Engineer: A tryptophan sits on a target strand right where the binder docks. What surrounds it? The target is an (S)-ureidoglycine aminohydrolase cupin domain-containing protein from Actinomycetes, possibly just one domain of it, and we start from a 64-residue minibinder.

Target: MVGDKAVGEVHWVRTTAADEGKTLFIGLWRSDEQTFPYPFNQDETIHVLEGELLVEYPSGEKVTFVAGDIASFTKGTTTTWTVVKPFKKLFVISD

Starting binder: MEIIDAFEEDNYIYMTIELDDGREIDAIIYDKGESYIIESALLNGEKIGSSYIMYQIFLYLENR

Computed backbone of the complex, before any changes:
């Protein structure tokens, strides 16, 4: 679909095979400028490698992340992400 | 959260993923070979971002 941007592009770095009670998934994600809701269905930790991301929390608080920043998000949090500059992160999803 | 329906056609992977609260994400993923493009991810018809969808894709690929 030409009119809409893809949500993003992902490369594997490390995954743990599905096993009882434990999940670990590490990857790289990049996205061009866009805005979308970002619900956290698992805990997620990110290390921003490139670009600029504005995250709005349910409280209305807005935080900007840039290259070098590390952030962690709790399962159940619903945020809105605005990619302000072409963005790349290393992410870790775990439970 | 679990995949409740999935299939491939050409290099596209189509999934429905059920959240713990019963809501569903419909995702379309393109396999580029070196990476995956999340072409679409809709929660009740609204676009969402989620790196977690790629974990679900991994589970699908490992178990097919």
């Amino acid at each position: 679909m030409v009119g809409d941007k893809a949500v993003g592009e992902v490369h594997w770095v490390r995954t743990t095979a599905a096993d009882e009670g434990k999940t670990l998934f590490i990857g790289l994600w990049r996205s061009d400028e866009q805005t979308f809701p970002y619900p956290f269905n698992q805990d997620e930790t990110i290390h921003v490698l490139e670009g600029e991301l504005l995250v709005e929390y349910p409280s209305g608080e807005k935080v900007t992340f840039v290259a070098g920043d590390i952030a962690s998000f709790t399962k159940g949090t619903t945020t809105t992400w605005t990619v302000v500059k072409p963005f790349k992160k290393l992410f870790v999803i775990s439970d | 959260m679990e995949i409740i329906d999935a299939f491939e056609e050409d290099n596209y992977i189509y999934m429905t993923i059920e959240l713990d609260d019963g809501r569903e994400i419909d995702a379309i993923i393109y396999d580029k070979g070196e990476s995956y493009i999340i072409e679409s991810a809709l929660l009740n018809g609204e676009k969402i971002g989620s790196s977690y969808i790629m974990y679900q894709i991994f589970l699908y690929l490992e178990n097919r």

Analyst: That is the target's W12. Binder residues Y36 and I38 pair backbone to backbone with the target's V7, G8 and V10, while the binder's helix lies against target W12, F25, F91 and I93. Every structure and binding change here is a computational prediction, with no measurement behind it.

Engineer: With the starting design as the baseline, what does S51W do in round one?

Analyst: Binder S51, early in the helix, hydrogen bonds to target Y38 and K89 and rests on F91. The variant is predicted to bind much more weakly, with no reliable placement on the target. Tryptophan is probably too bulky for this enclosed spot.

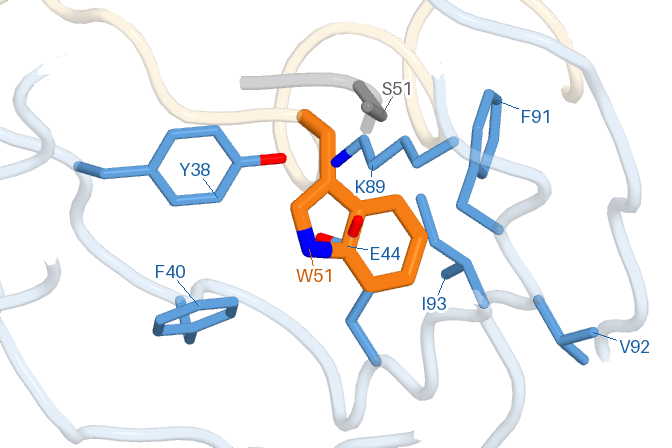
S51W overlaid on the earlier pose near target Y38, K89 and F91, with the old side chain gray, the new one orange and target residues blue. Only one of the repeated predictions is pictured each time, with dashes for its possible hydrogen bonds; the description keeps to bonds found in a majority of the models.

Engineer: What about S51P with L59F?

Analyst: The same serine goes, along with a helix leucine that has no consistent target contact. The pair is expected to hurt badly, and the docking becomes uncertain. Proline cannot donate serine's hydrogen bonds, but phenylalanine could equally be the trouble.

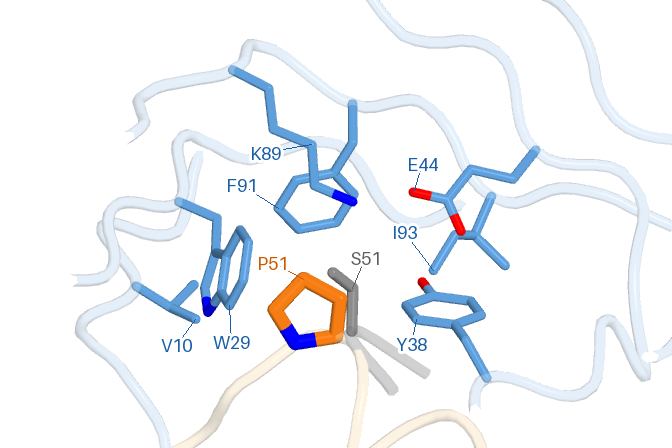
S51P beside target Y38, E44, K89 and F91.

Engineer: Round three combines E39Q, K47E and L59A.

Analyst: Binder E39 only grazes target K5, A6 and V7, and L59 has no regular partner. K47, in a loop, hydrogen bonds to target Q34 and the K5 backbone and lies against V7 and F36. Predicted binding is far weaker, with no dependable pose. Losing the lysine's contacts is a plausible cause, though it isn't tested alone.

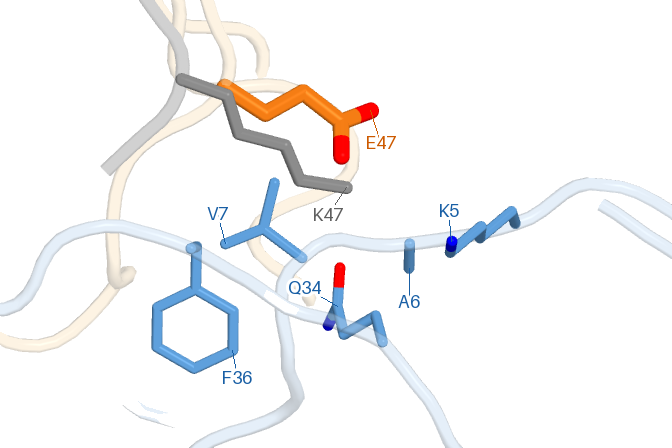
K47E among target K5, V7, Q34 and F36.

Engineer: How do Y55M, F58E and E62K fare together?

Analyst: All are in the binder's helix. Y55 hydrogen bonds to target T23 and packs against it and F25, F58 touches W12, T15 and A17, and E62 makes no lasting contact. This design is predicted to bind more tightly and becomes the baseline.

M55 reaches target F25, Q42 and I93, E58 lies along W12, T15 and F25, and K62 hydrogen bonds to T15. Binder M54 also picks up target W29, and L59 picks up F25. Replacing rigid rings with flexible chains may let the helix settle better, but no single mutation can claim the gain.

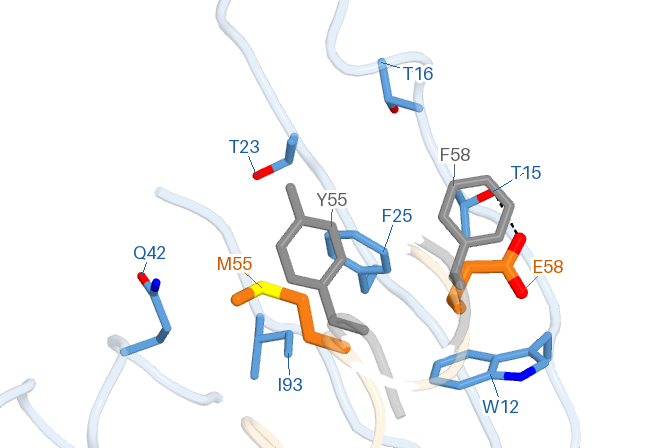
Y55M and F58E against target W12, T15, F25, Q42 and I93.

Engineer: And G49L, in the loop before the helix?

Analyst: Binder G49 offers only a backbone hydrogen bond to target P37. Leucine is expected to help, and it joins the baseline. The backbone bond stays, and the new side chain nestles among target V7, W29, F36 and Y38. Filling that hydrophobic pocket apparently outweighs the loss of hydrogen bonds from binder K47 to the target's K5 backbone and from binder S51 to target Y38 and K89.

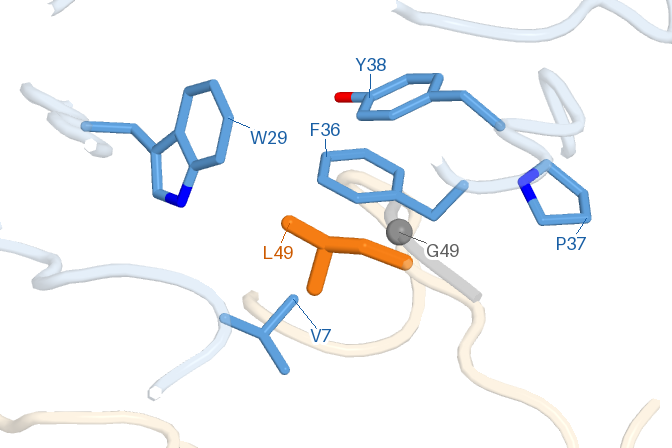
G49L with target V7, W29, F36, P37 and Y38.

Engineer: Round six pairs S35F with E58M.

Analyst: Binder S35, in a loop, hydrogen bonds to target E9 and touches H11, while E58 lies on W12, T15 and F25. The prediction is much weaker binding, without a trustworthy pose. Both mutations swap a polar group for a hydrophobic one, and either could be responsible.

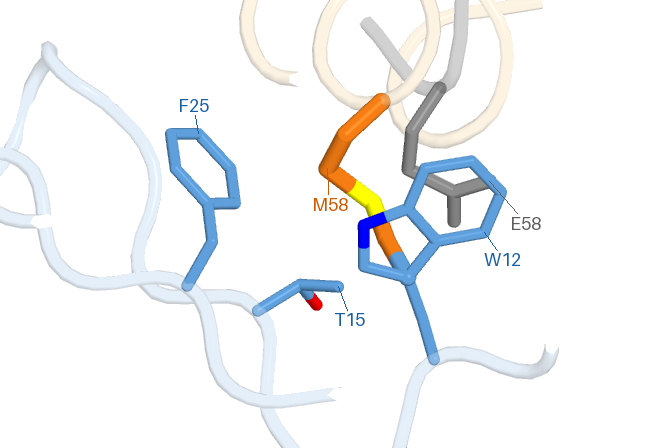
E58M near target W12, T15 and F25.

Engineer: What does E58K do alone?

Analyst: It reverses the charge next to target W12, T15 and F25, and is expected to hurt severely. No convincing complex emerges. The glutamate has no salt bridge to the target to lose, so its contacts don't explain this. Repulsion from the binder's own K62, a helical turn away, is one guess.

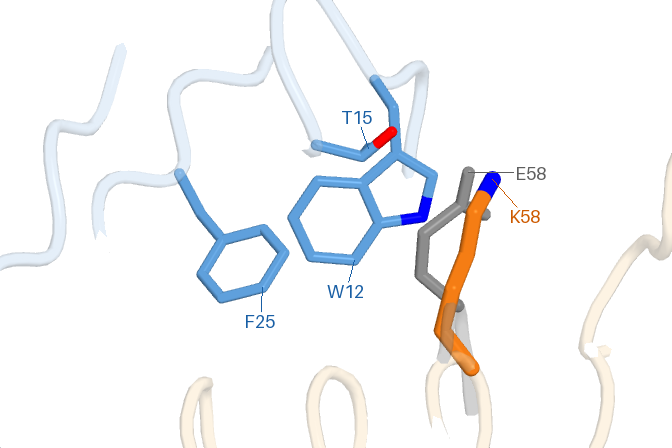
E58K alongside target W12, T15 and F25.

Engineer: And S35H by itself?

Analyst: This removes the serine that bonds to target E9 and sits against H11. The variant is predicted to bind far more weakly, and its position is unresolved. Histidine can hydrogen bond too, so the likelier problem is fitting a ring where a small hydroxyl sits.

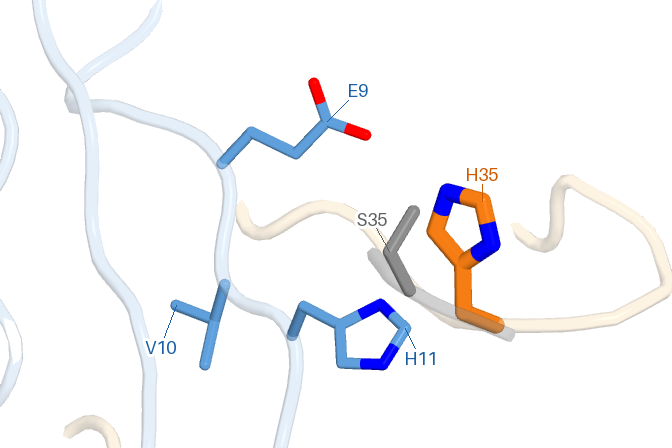
S35H superimposed on the earlier pose at target E9, V10 and H11.

Engineer: Round nine has L49T and E58A.

Analyst: Binder L49 fills the pocket of target V7, W29, F36 and Y38, and E58 covers W12, T15 and F25. Shortening both is expected to hurt greatly, and leaves the pose in doubt. Threonine probably fills the pocket poorly, but alanine's share is unknown.

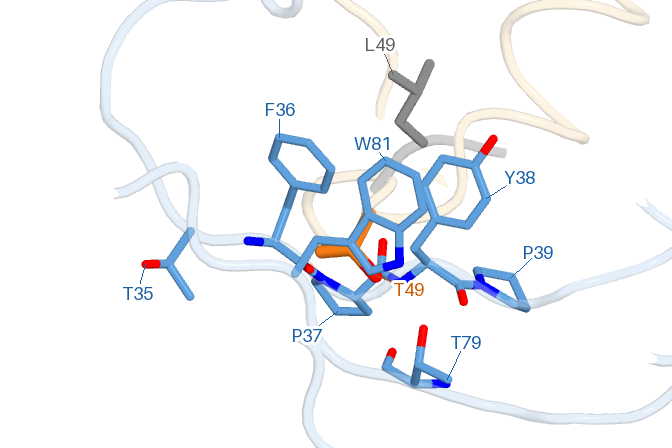
L49T overlaid on the earlier pose near target F36, P37 and Y38.

Engineer: What happens with I37V?

Analyst: Binder I37, on the pairing strand, leans on target E9. Predicted binding is about the same, so the baseline stays. Valine keeps that contact and is similarly suited to a strand, which suggests the extra carbon contributes little.

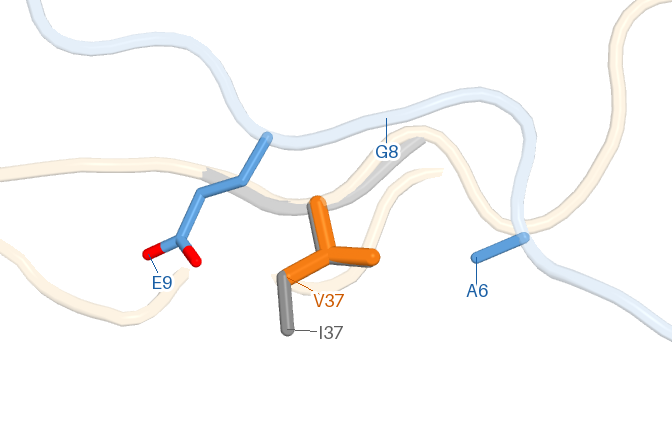
I37V next to target A6, G8 and E9.

Engineer: Suppose I37V comes with L42E and S51P.

Analyst: Besides I37 on target E9, that changes L42, a strand residue with no steady target partner, and S51, which in this baseline bonds to target Y38 and E44 and touches F91 and I93. The trio is predicted to bind much more weakly, with no credible docking. I37V is harmless alone, so suspicion falls on the other two. A charge at 42 might disturb the binder's own fold.

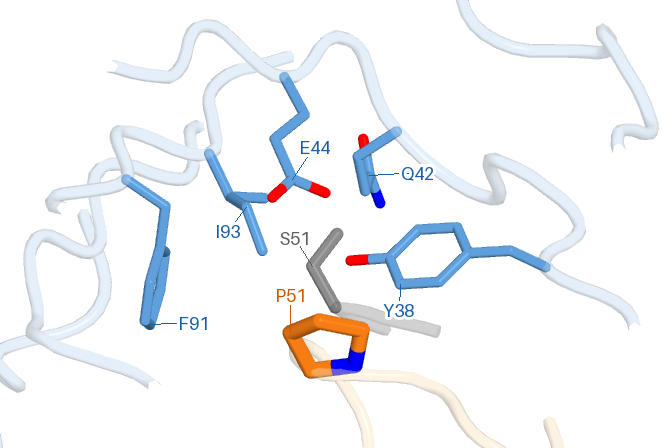
S51P amid target Y38, Q42, E44, F91 and I93.

Engineer: Round twelve is A41T.

Analyst: Binder A41, on the same strand, just brushes target V7. Predicted binding is essentially unchanged, and the mutation isn't kept. Threonine also only skims V7, so this position seems peripheral.

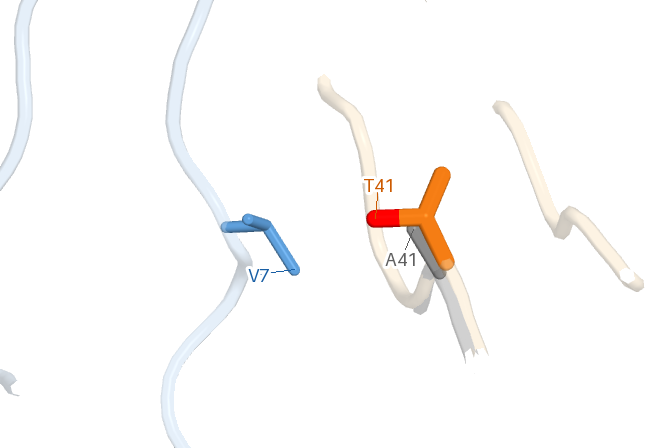
A41T near target V7.

Engineer: How about E58S?

Analyst: The glutamate on target W12, T15 and F25 shrinks to a small polar residue. That is expected to make little difference, and E58 stays. Serine still touches W12 and F25 but loses T15, so neither a negative charge nor a long chain appears essential.

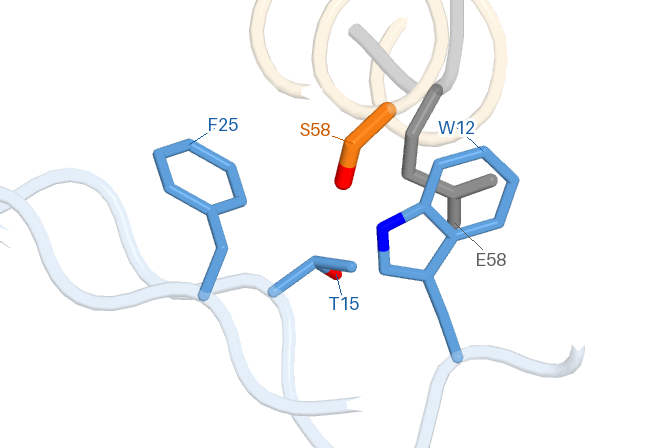
E58S facing target W12, T15 and F25.

Engineer: And E58L?

Analyst: The same glutamate, with the same partners, turns hydrophobic. This variant is predicted to bind far more weakly. Leucine touches target W12 and F25, while binder Y36 loses its packing on V10 and its bond to W12, and binder S51 loses its backbone bond to Y38. Those losses also occur with the tolerated serine, so they don't account for the drop. The position may favor an uncharged polar or acidic group, even beside aromatic rings.

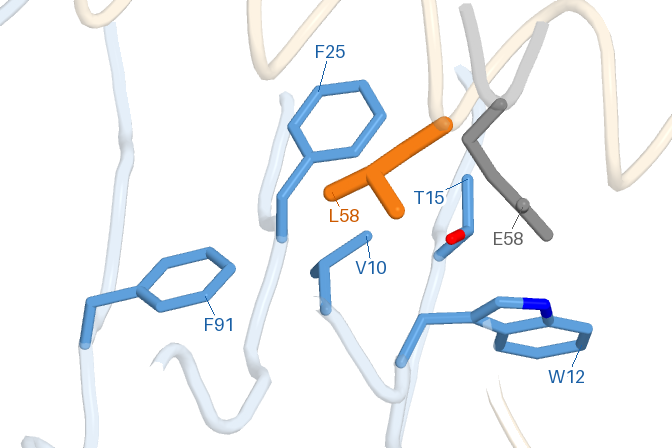
E58L with target V10, W12, T15, F25 and F91.

Engineer: Round fifteen puts N44D with S51P.

Analyst: Binder N44 is a loop residue with no consistent target contact. S51 bonds to target Y38 and E44 and packs against F91 and I93. The pair is expected to help, and both enter the baseline.

D44 has no steady partner either, but P51 tucks against target Y38, F40, Q42, E44 and I93, and binder K47 regains its bond to the K5 backbone. Proline often suits the start of a helix, and its ring may fit this hollow. The earlier S51P variants have different companion mutations, which may explain their losses. Without S51P alone, the credit stays shared.

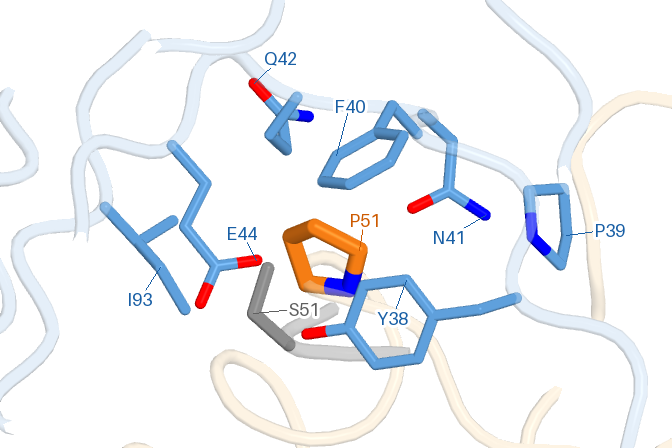
S51P surrounded by target Y38, F40, Q42, E44 and I93.

Engineer: What about the neighboring Y52M?

Analyst: Binder Y52 packs on target N41 and makes a backbone hydrogen bond to it. With methionine the design is predicted to bind more tightly, giving a new baseline. M52 keeps both interactions and adds target Q42, perhaps because a flexible chain follows this loop more closely than a flat ring does.

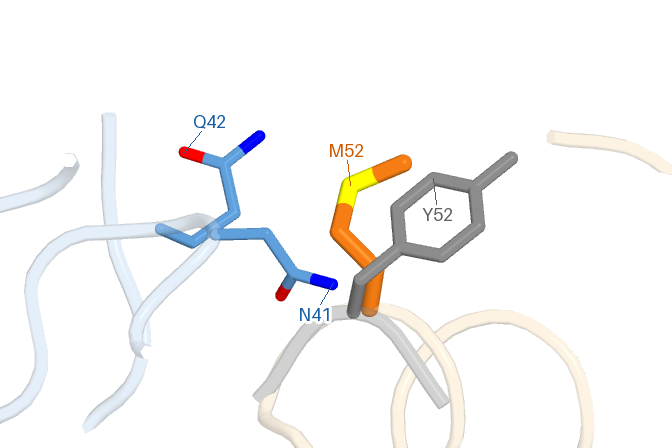
Y52M beside target N41 and Q42.

Engineer: Round seventeen combines L42E and M52Q.

Analyst: Binder L42 has no regular target contact, while M52 lies on target N41 and Q42. The combination is expected to hurt a great deal, and the binder shifts. Q52 hydrogen bonds to target E44 and the backbone of N41 and Q42, and packs on Y38, F40 and I93. Meanwhile, binder K32 loses its salt bridge to target E9, S35 its bond to E9, and E34 its backbone bond to H11. The new bonds seem a poor trade for that anchorage, though either mutation could drive the shift.

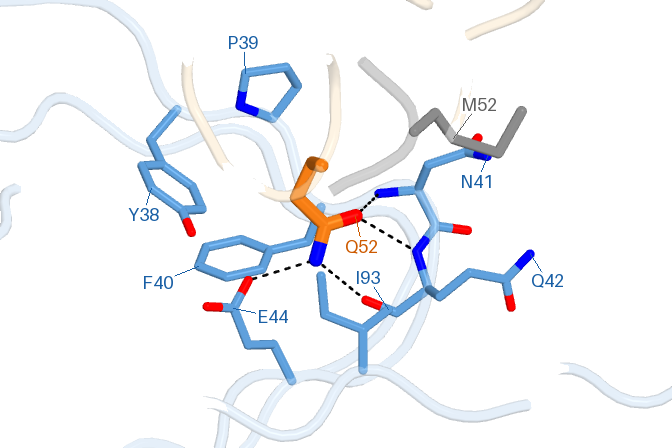
M52Q among target Y38, F40, N41, Q42, E44 and I93.

Engineer: What if Y36F accompanies L42E and M52Q?

Analyst: Binder Y36 pairs its backbone with target V10 and packs on W12, and L42 and M52 start as just described. Predicted binding is again far weaker than the baseline, now with no settled pose. The other two already do damage together, so this says little about Y36F.

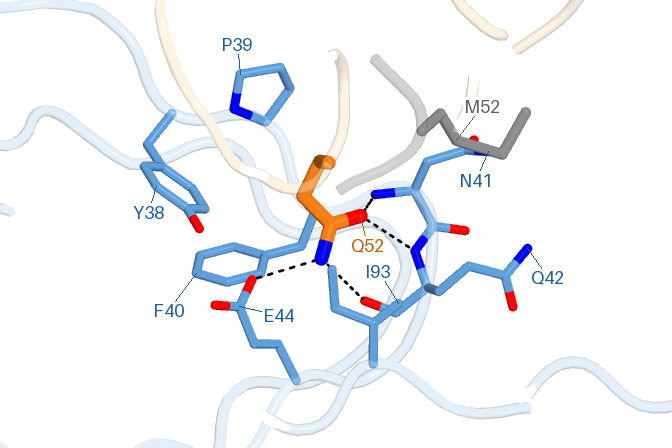
M52Q near target Y38, N41, Q42 and E44.

Engineer: Then what does Y36F do alone?

Analyst: It removes just the hydroxyl from the tyrosine at target V10 and W12, and is predicted to bind much more weakly. Binder F36 merely grazes target E9, without the V10 pairing or W12 packing, and binder P51 loses target Q42 and E44. The hydroxyl may help seat the strand, although it has no steady bond to the target in this baseline, so the mechanism is unclear.

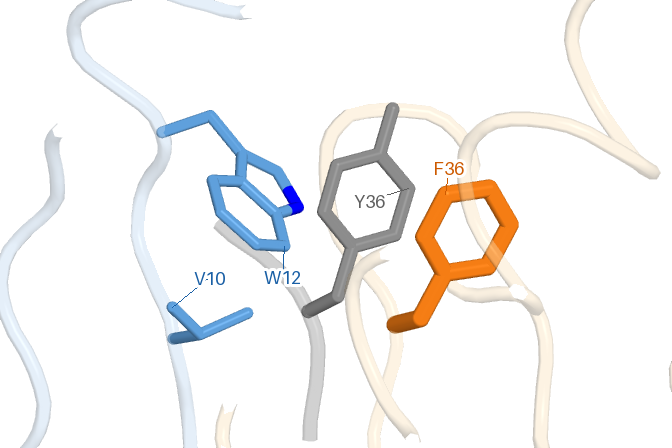
Y36F with target V10 and W12.

Engineer: Which design comes out best overall?

Analyst: The round sixteen baseline, carrying N44D, G49L, S51P, Y52M, Y55M, F58E and E62K. It is predicted to bind far more tightly than the start, with a confidently modelled interface.

Final binder: MEIIDAFEEDNYIYMTIELDDGREIDAIIYDKGESYIIESALLDGEKILSPMIMMQIELYLKNR

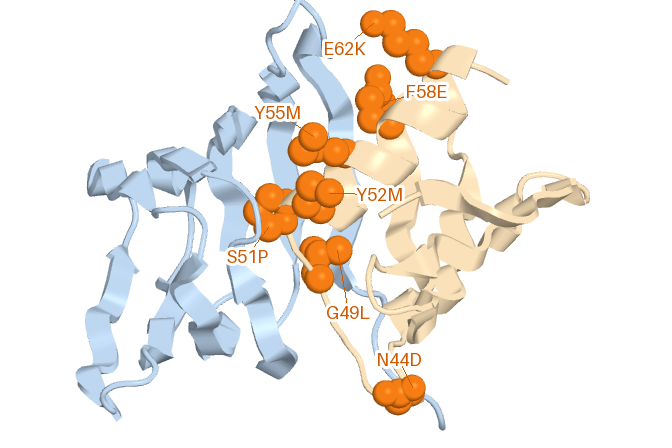
The final complex, with the target pale blue, the binder pale orange and side chains that differ from the start as orange spheres.

Engineer: So what does this target want from a binder?

Analyst: The predictions favor a strand paired with target V7, G8 and V10, with tyrosine at binder position 36 against W12. Nearby, a small serine at 35 and a lysine at 32 hold target E9. They favor leucine at 49 in the pocket of target V7, W29, F36 and Y38, and the best design keeps lysine at 47 beside it.

Along the helix, the favored arrangement has a compact residue at 51, proline in the best design, and methionine at 52 on target N41 and Q42. Methionines at 54 and 55 cover target W12, W29, F25 and I93. Position 58 takes glutamate or serine, and lysine at 62 reaches target T15.

The predictions argue against rings at 35, tryptophan at 51, phenylalanine at 36, and lysine or leucine at 58. Glutamate at 42 or 47, threonine at 49 and glutamine at 52 are suspect too, though they appear only alongside other mutations.